Q: The target is the anti-sigma factor antagonist from Catellatospora.

Target sequence: MGLTHTMTVRGDACVVRILGDVDMSTSEDVHRWLRTAVDSAQCRDVEVDLAQTAFLDSMGIRGLVRAREYATGRGVAMRCVNVQPWVRRVFEIAGVAGYLDVQ

Starting minibinder sequence: SFDLDDLSEEEKIKEVASLILIDILYVNGDNANGKLDKKLFKKYVKFHIKVFKSKEELKLLKKELKKQYKIFKKGLGNNEKFEELYKFALKVIN

Folding the sequences together gives this model.
Amino acid sequence: MGLTHTMTVRGDACVVRILGDVDMSTSEDVHRWLRTAVDSAQCRDVEVDLAQTAFLDSMGIRGLVRAREYATGRGVAMRCVNVQPWVRRVFEIAGVAGYLDVQ
Amino acid sequence: SFDLDDLSEEEKIKEVASLILIDILYVNGDNANGKLDKKLFKKYVKFHIKVFKSKEELKLLKKELKKQYKIFKKGLGNNEKFEELYKFALKVIN
Repeated sequence: MGLTHTMTVRGDACVVRILGDVDMSTSEDVHRWLRTAVDSAQCRDVEVDLAQTAFLDSMGIRGLVRAREYATGRGVAMRCVNVQPWVRRVFEIAGVAGYLDVQ
Repeated sequence: SFDLDDLSEEEKIKEVASLILIDILYVNGDNANGKLDKKLFKKYVKFHIKVFKSKEELKLLKKELKKQYKIFKKGLGNNEKFEELYKFALKVIN
């Protein structure tokens, strides 16, 4: 019952919802899920929905950044949406809010 | 690329300092009602500094961490747990 996710395809956008915190124990799973979405033939855009993510640590930051780099290399747009205020603050301190297109 | 290996030495030092400060927030936030998890925090710090090859780089990291911590503290206010973890990070970076 730890970290889980869902993926929904809407047209050429894929929405990956992360259900839980992204930290040292979970960041590799999140990275893999996002790579899978990016590799999907139908996804020109990937939205990482963080509405249910209350905490991130530095490993979570790195996991998302790696996924963004992978997406860029394959011509897929990626953005973080529904970001909670604390997590937005973490992205700002890490200097990646612009890079991850945080909303 | 945002991979640490692609960054200049100066950029790596700044980025690693930022990551250590993020981990101070994470560890302290999760343990606010109880005990600081210094063992977990040490694992994060040790992981981050693996990118460095020399003691000179680690000295520069400490200097940068001190600089960034002053800004961090002004933005978030004084906190004894932040200070404790910050001082511990300086000890771990060797």

A: All structures and mutation effects here are inferred from computer predictions, not measured.

Q: The first step is D30W. What does it do?

A: Binder Asp30, in helix 1, only grazes target Phe55. The variant is predicted to bind worse, and it has no reliable pose. Tryptophan may be too bulky for this spot.

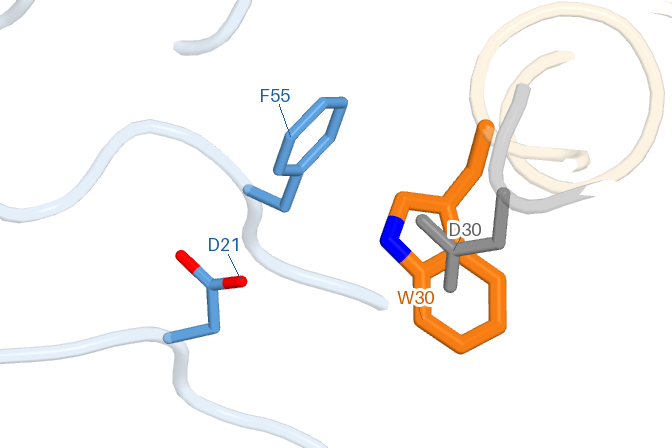
D30W beside target Asp21 and Phe55, with the old side chain gray, the new one orange and target residues blue. Only one of the repeated predictions is pictured each time, with dashes for its possible hydrogen bonds; a bond that most other predictions lack is treated as absent in the text.

Q: What about H48T, in helix 2?

A: Binder His48 hydrogen-bonds to target Ser58. The mutation is predicted to be neutral and is not kept. Threonine merely brushes target Met59, but contacts gained elsewhere, including a salt bridge from binder Lys35 to target Asp23, may offset the lost bond.

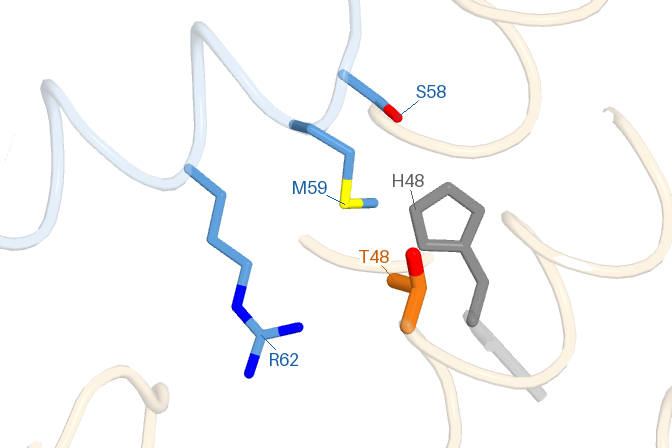
H48T with target Ser58, Met59 and Arg62.

Q: And L4P+D23M?

A: Binder Leu4, in a loop, rests against target Arg62, while binder Asp23 hydrogen-bonds to the side chain and backbone of target Ser58. Together the mutations are predicted to be deleterious, leaving the binder's placement uncertain. Methionine cannot replace those bonds, though proline could also be responsible.

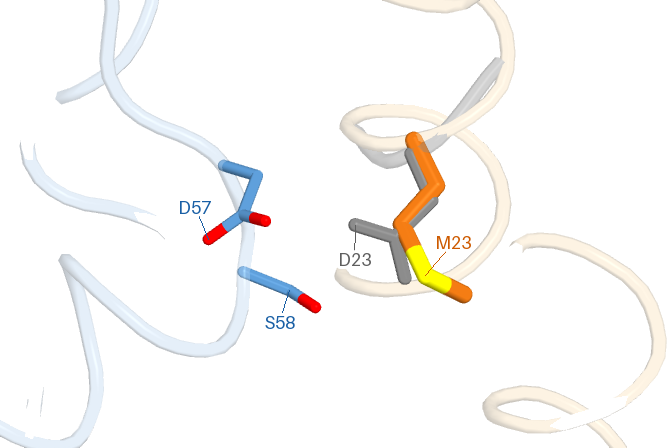
D23M near target Asp57 and Ser58, with the variant laid onto the earlier pose.

Q: How does L19H fare?

A: Binder Leu19, in helix 1, lies against target Ser58 and Arg62. With histidine, the design is predicted to bind worse. No dependable pose emerges, but a rigid polar ring may fit poorly there.

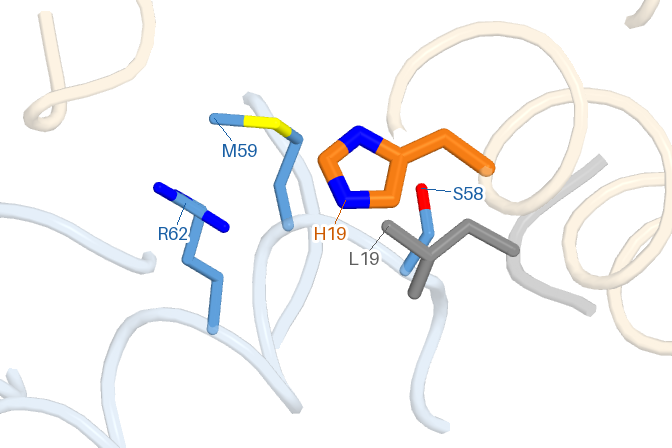
L19H with target Ser58, Met59 and Arg62.

Q: What happens with Y44E?

A: Binder Tyr44, in helix 2, contacts target Met24, Asp57 and Met59 and hydrogen-bonds to Asp57. This step is predicted to be deleterious, with no trustworthy pose. Glutamate probably sacrifices the ring's packing while bringing negative charge toward Asp57.

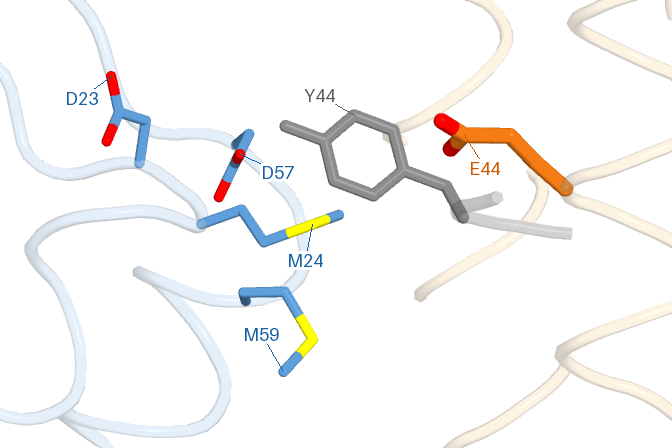
Y44E with target Asp23, Met24, Asp57 and Met59.

Q: And S1R, at the binder's N-terminus?

A: Ser1 makes only glancing contact with target Glu69. The variant is predicted to bind about as well as the reference, which stays unchanged. Arginine also just skims Glu69, forming no salt bridge despite the opposite charges.

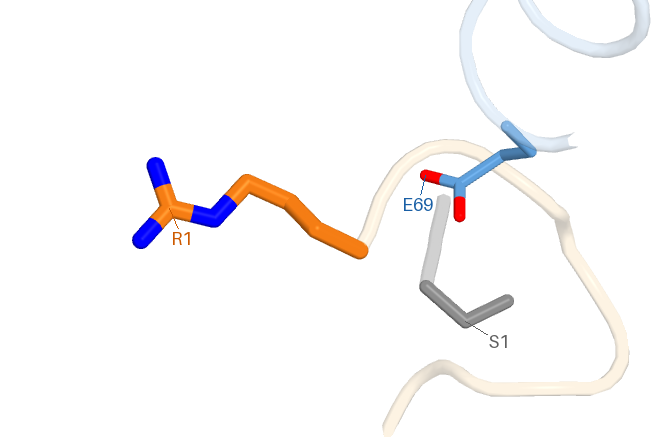
S1R beside target Glu69.

Q: What does Y44M do?

A: It replaces the same binder tyrosine that meets target Met24, Asp57 and Met59. Binding is predicted to be worse, and the pose is unresolved. Since an uncharged replacement also loses ground, the ring, its hydroxyl or both probably matter.

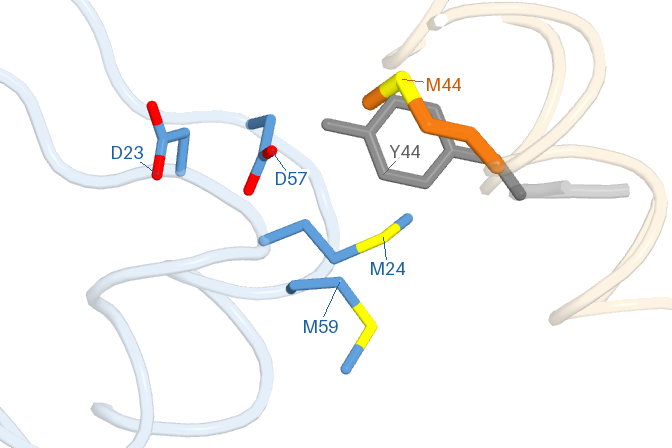
Y44M with target Asp23, Met24, Asp57 and Met59.

Q: How about L4F+L19K?

A: Both binder leucines lean on target Arg62, and Leu19 also on Ser58. The pair is predicted to be deleterious and yields no convincing pose. Lysine may repel Arg62, but its effect cannot be separated from the phenylalanine's.

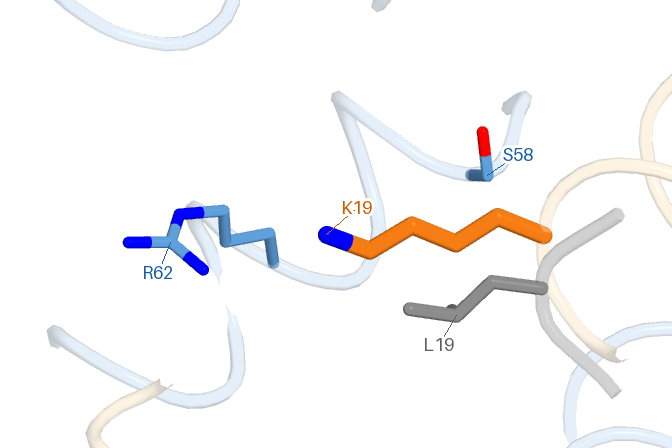
L19K with target Ser58 and Arg62.

Q: What comes of N28I?

A: Binder Asn28, in helix 1, has no consistent contact with the target. The variant is predicted to bind far better and becomes the reference. Ile28 has no consistent partner either, so its own contacts do not explain the gain. Elsewhere, binder Ser1 gains a backbone hydrogen bond to target Arg66, and binder Asp23 and Leu25 settle against target Ser58 and Val90, respectively. Isoleucine may help seat the helix.

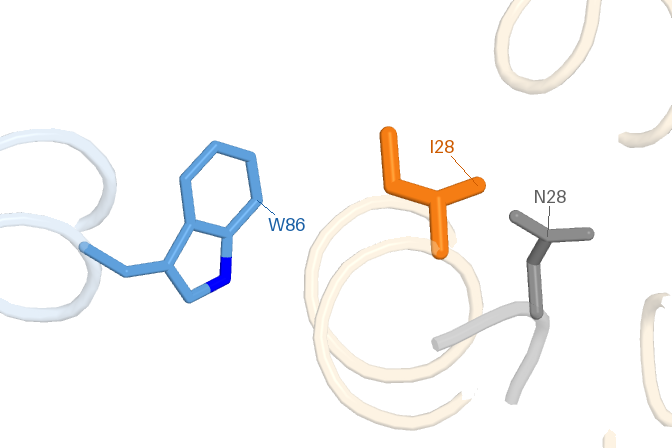
N28I with target Trp86.

Q: With Ile28 carried forward, what does S1M+L19H do?

A: In this reference, binder Ser1 has that bond to target Arg66, and binder Leu19 touches target Ser58. The combination is predicted to bind worse. Met1 loses the bond and only brushes target Glu28, while His19 still meets Ser58. Histidine was unfavorable alone, so it may contribute again.

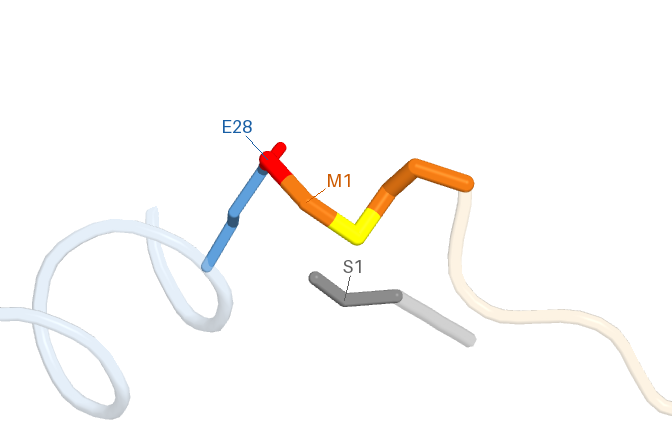
S1M near target Glu28, with the old binder laid onto the new pose.

Q: And L4A?

A: Binder Leu4 now makes only light contact with target Arg62. Alanine is predicted to be strongly deleterious. It keeps that light contact, but backbone hydrogen bonds from binder Ser1 to target Arg66 and from binder Leu76 to target Arg89 disappear. New contacts, including a salt bridge from binder Glu15 to Arg66, apparently do not compensate. Leucine may help position the N-terminal loop.

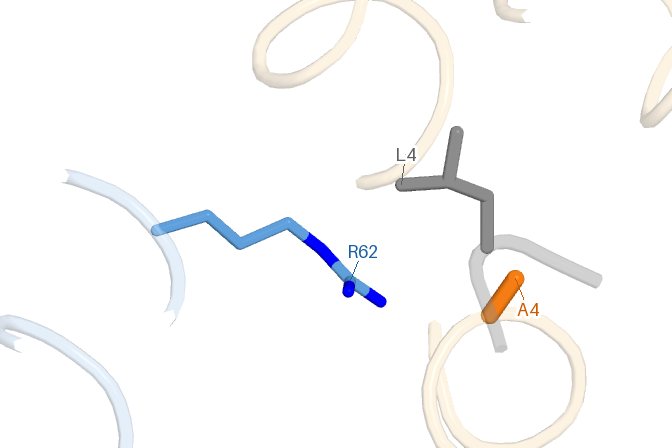
L4A beside target Arg62.

Q: What about Y26W+F47L?

A: Binder Tyr26 lies along target Phe55, Leu56 and Asp57, and binder Phe47 rests on target Met24. This variant is predicted to bind far worse and cannot be placed reliably. Tryptophan may crowd the target loop, or leucine may cover Met24 less well.

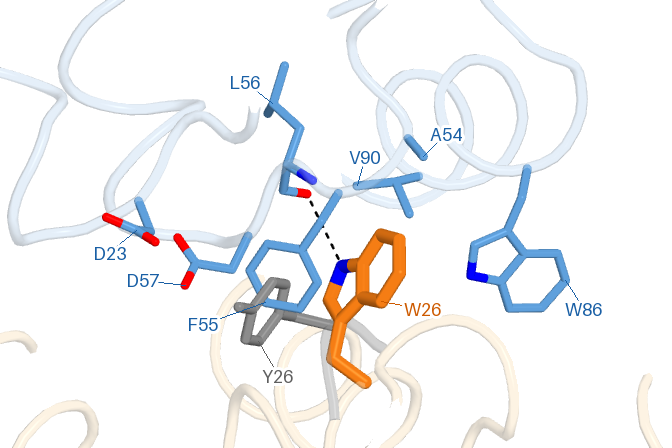
Y26W with target residues including Phe55, Leu56, Asp57 and Trp86.

Q: How does I22W+F47Q turn out?

A: Binder Ile22, in helix 1, sits against target Ser58 and Ala94, and binder Phe47 against target Met24. The prediction is for much worse binding, with no settled pose. Overfilling the space around Ile22 and losing a hydrophobic ring are both plausible causes.

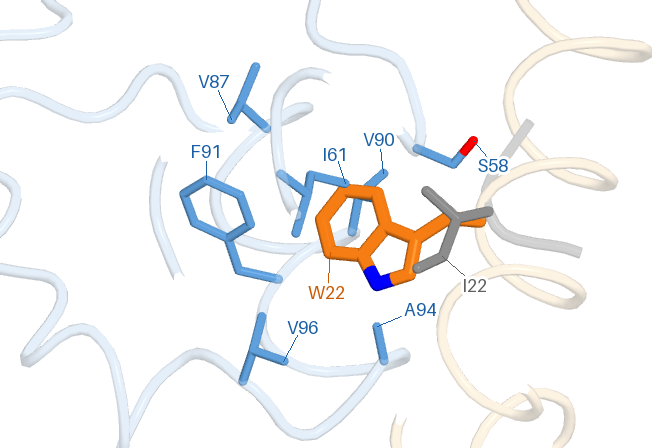
I22W with target residues including Ser58, Ile61, Val90 and Ala94.

Q: And I22F by itself?

A: Only the binder residue facing target Ser58 and Ala94 changes. It is predicted to be strongly deleterious, again without a credible pose. This suggests that the space between the target's helices suits a compact branched side chain better than an aromatic ring.

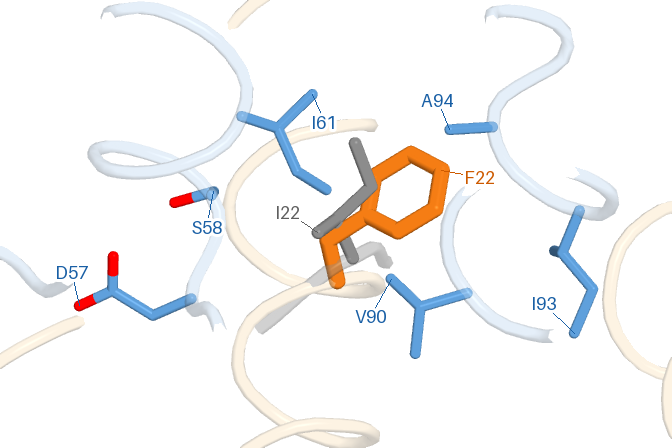
I22F with target residues including Ser58, Ile61, Ile93 and Ala94.

Q: What does L19S+G75K do?

A: Binder Leu19 touches target Ser58, while binder Gly75, in helix 3, hardly reaches target Arg89 and Ile93. The pair is predicted to be beneficial, and both mutations enter the reference. Ser19 hydrogen-bonds to target Arg62. Lys75 lies against Ile93, hydrogen-bonds to that residue's backbone, and bonds through its own backbone to Arg89. Binder Ile22 also gains contact with target Ile61, while binder Tyr44 loses its packing against target Asp57. Either mutation, or both, could account for the gain.

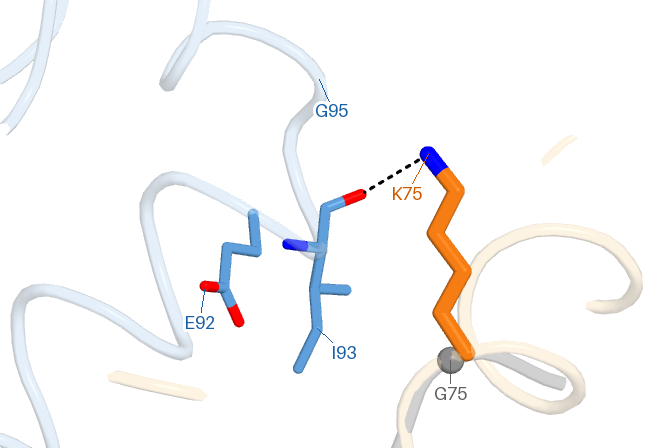
G75K with target Glu92, Ile93 and Gly95.

Q: What about D23E?

A: Binder Asp23 nestles against target Ser58 and hydrogen-bonds to its side chain and backbone, despite the like charge of target Asp57 nearby. With glutamate, the design is predicted to bind far worse. Glu23 loses those bonds and only grazes target Phe55, although binder Ser19 picks up a bond to Ser58. The charge is unchanged, so the extra methylene probably spoils the geometry.

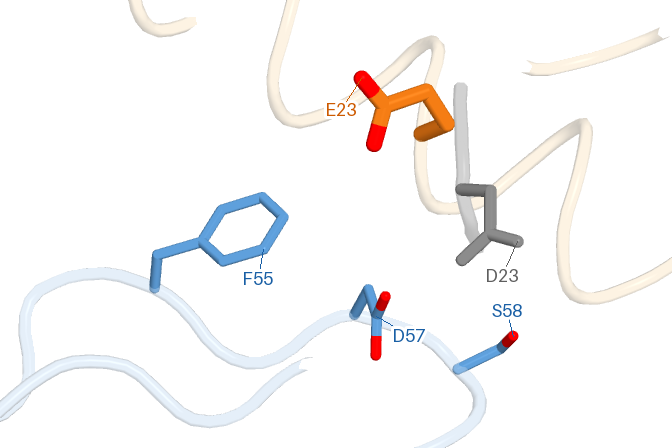
D23E with target Phe55, Asp57 and Ser58.

Q: And D30L?

A: Binder Asp30 still only skims target Phe55. Leucine is predicted to be beneficial and is kept. It packs against Phe55, and binder Tyr44 regains its packing against target Asp57. Given the result for tryptophan in the starting design, a medium-sized hydrophobic side chain seems to suit this spot.

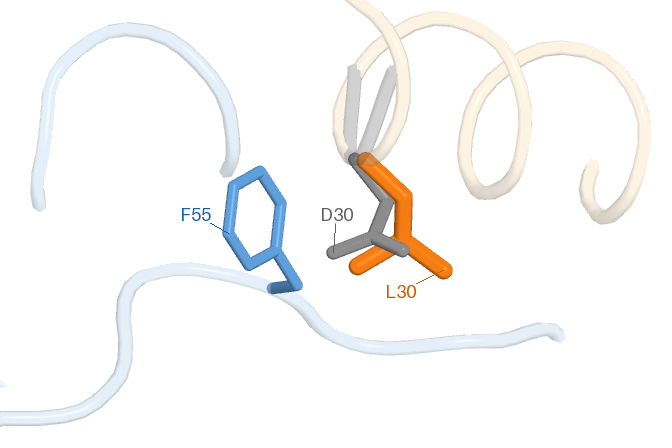
D30L beside target Phe55.

Q: Which design ranks highest overall?

A: The one carrying L19S+N28I+D30L+G75K, which is predicted to bind far better than the start and has a confidently modelled interface.

Its sequence: SFDLDDLSEEEKIKEVASSILIDILYVIGLNANGKLDKKLFKKYVKFHIKVFKSKEELKLLKKELKKQYKIFKKKLGNNEKFEELYKFALKVIN

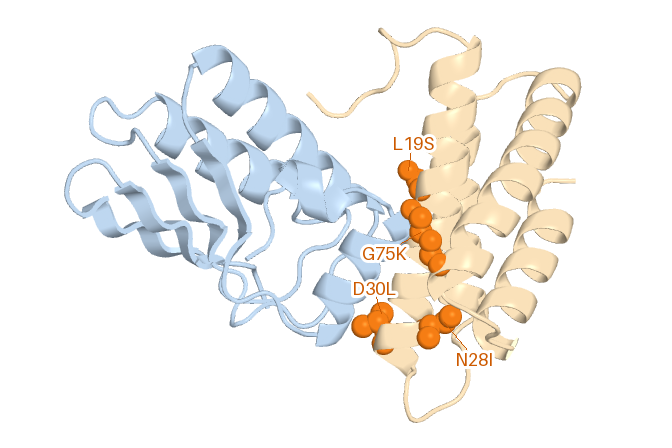
The whole final complex, with the target pale blue, the binder pale orange and side chains that differ from the start as orange spheres.

Q: What does this target want from a binder?

A: The predictions favor an interface built around binder helix 1. It offers a compact Ile22 against target Ser58, Ile61 and Ala94, a short Asp23 hydrogen-bonded to target Ser58, and Tyr26 along the target loop from Phe55 to Asp57. Aliphatic side chains extend this face: in the final model, binder Leu25 and Ile28 meet target Trp86, and binder Leu30 meets target Phe55.

From helix 2, aromatic Tyr44 and Phe47 cover target Met24, with the tyrosine hydrogen-bonded to target Asp57. From helix 3, Phe72, Lys75 and Leu76 gather around target Ile93. Binder Lys75 and the small polar Ser19 are supported only as a pair. Binder Phe2, Glu15 and Ser19 engage target Arg62, and binder Leu4 appears worth keeping despite little direct contact.

The predictions argue against aromatic bulk at binder position 22, a longer side chain at 23, histidine at 19, tryptophan at 30, alanine at 4, and glutamate or methionine in place of Tyr44.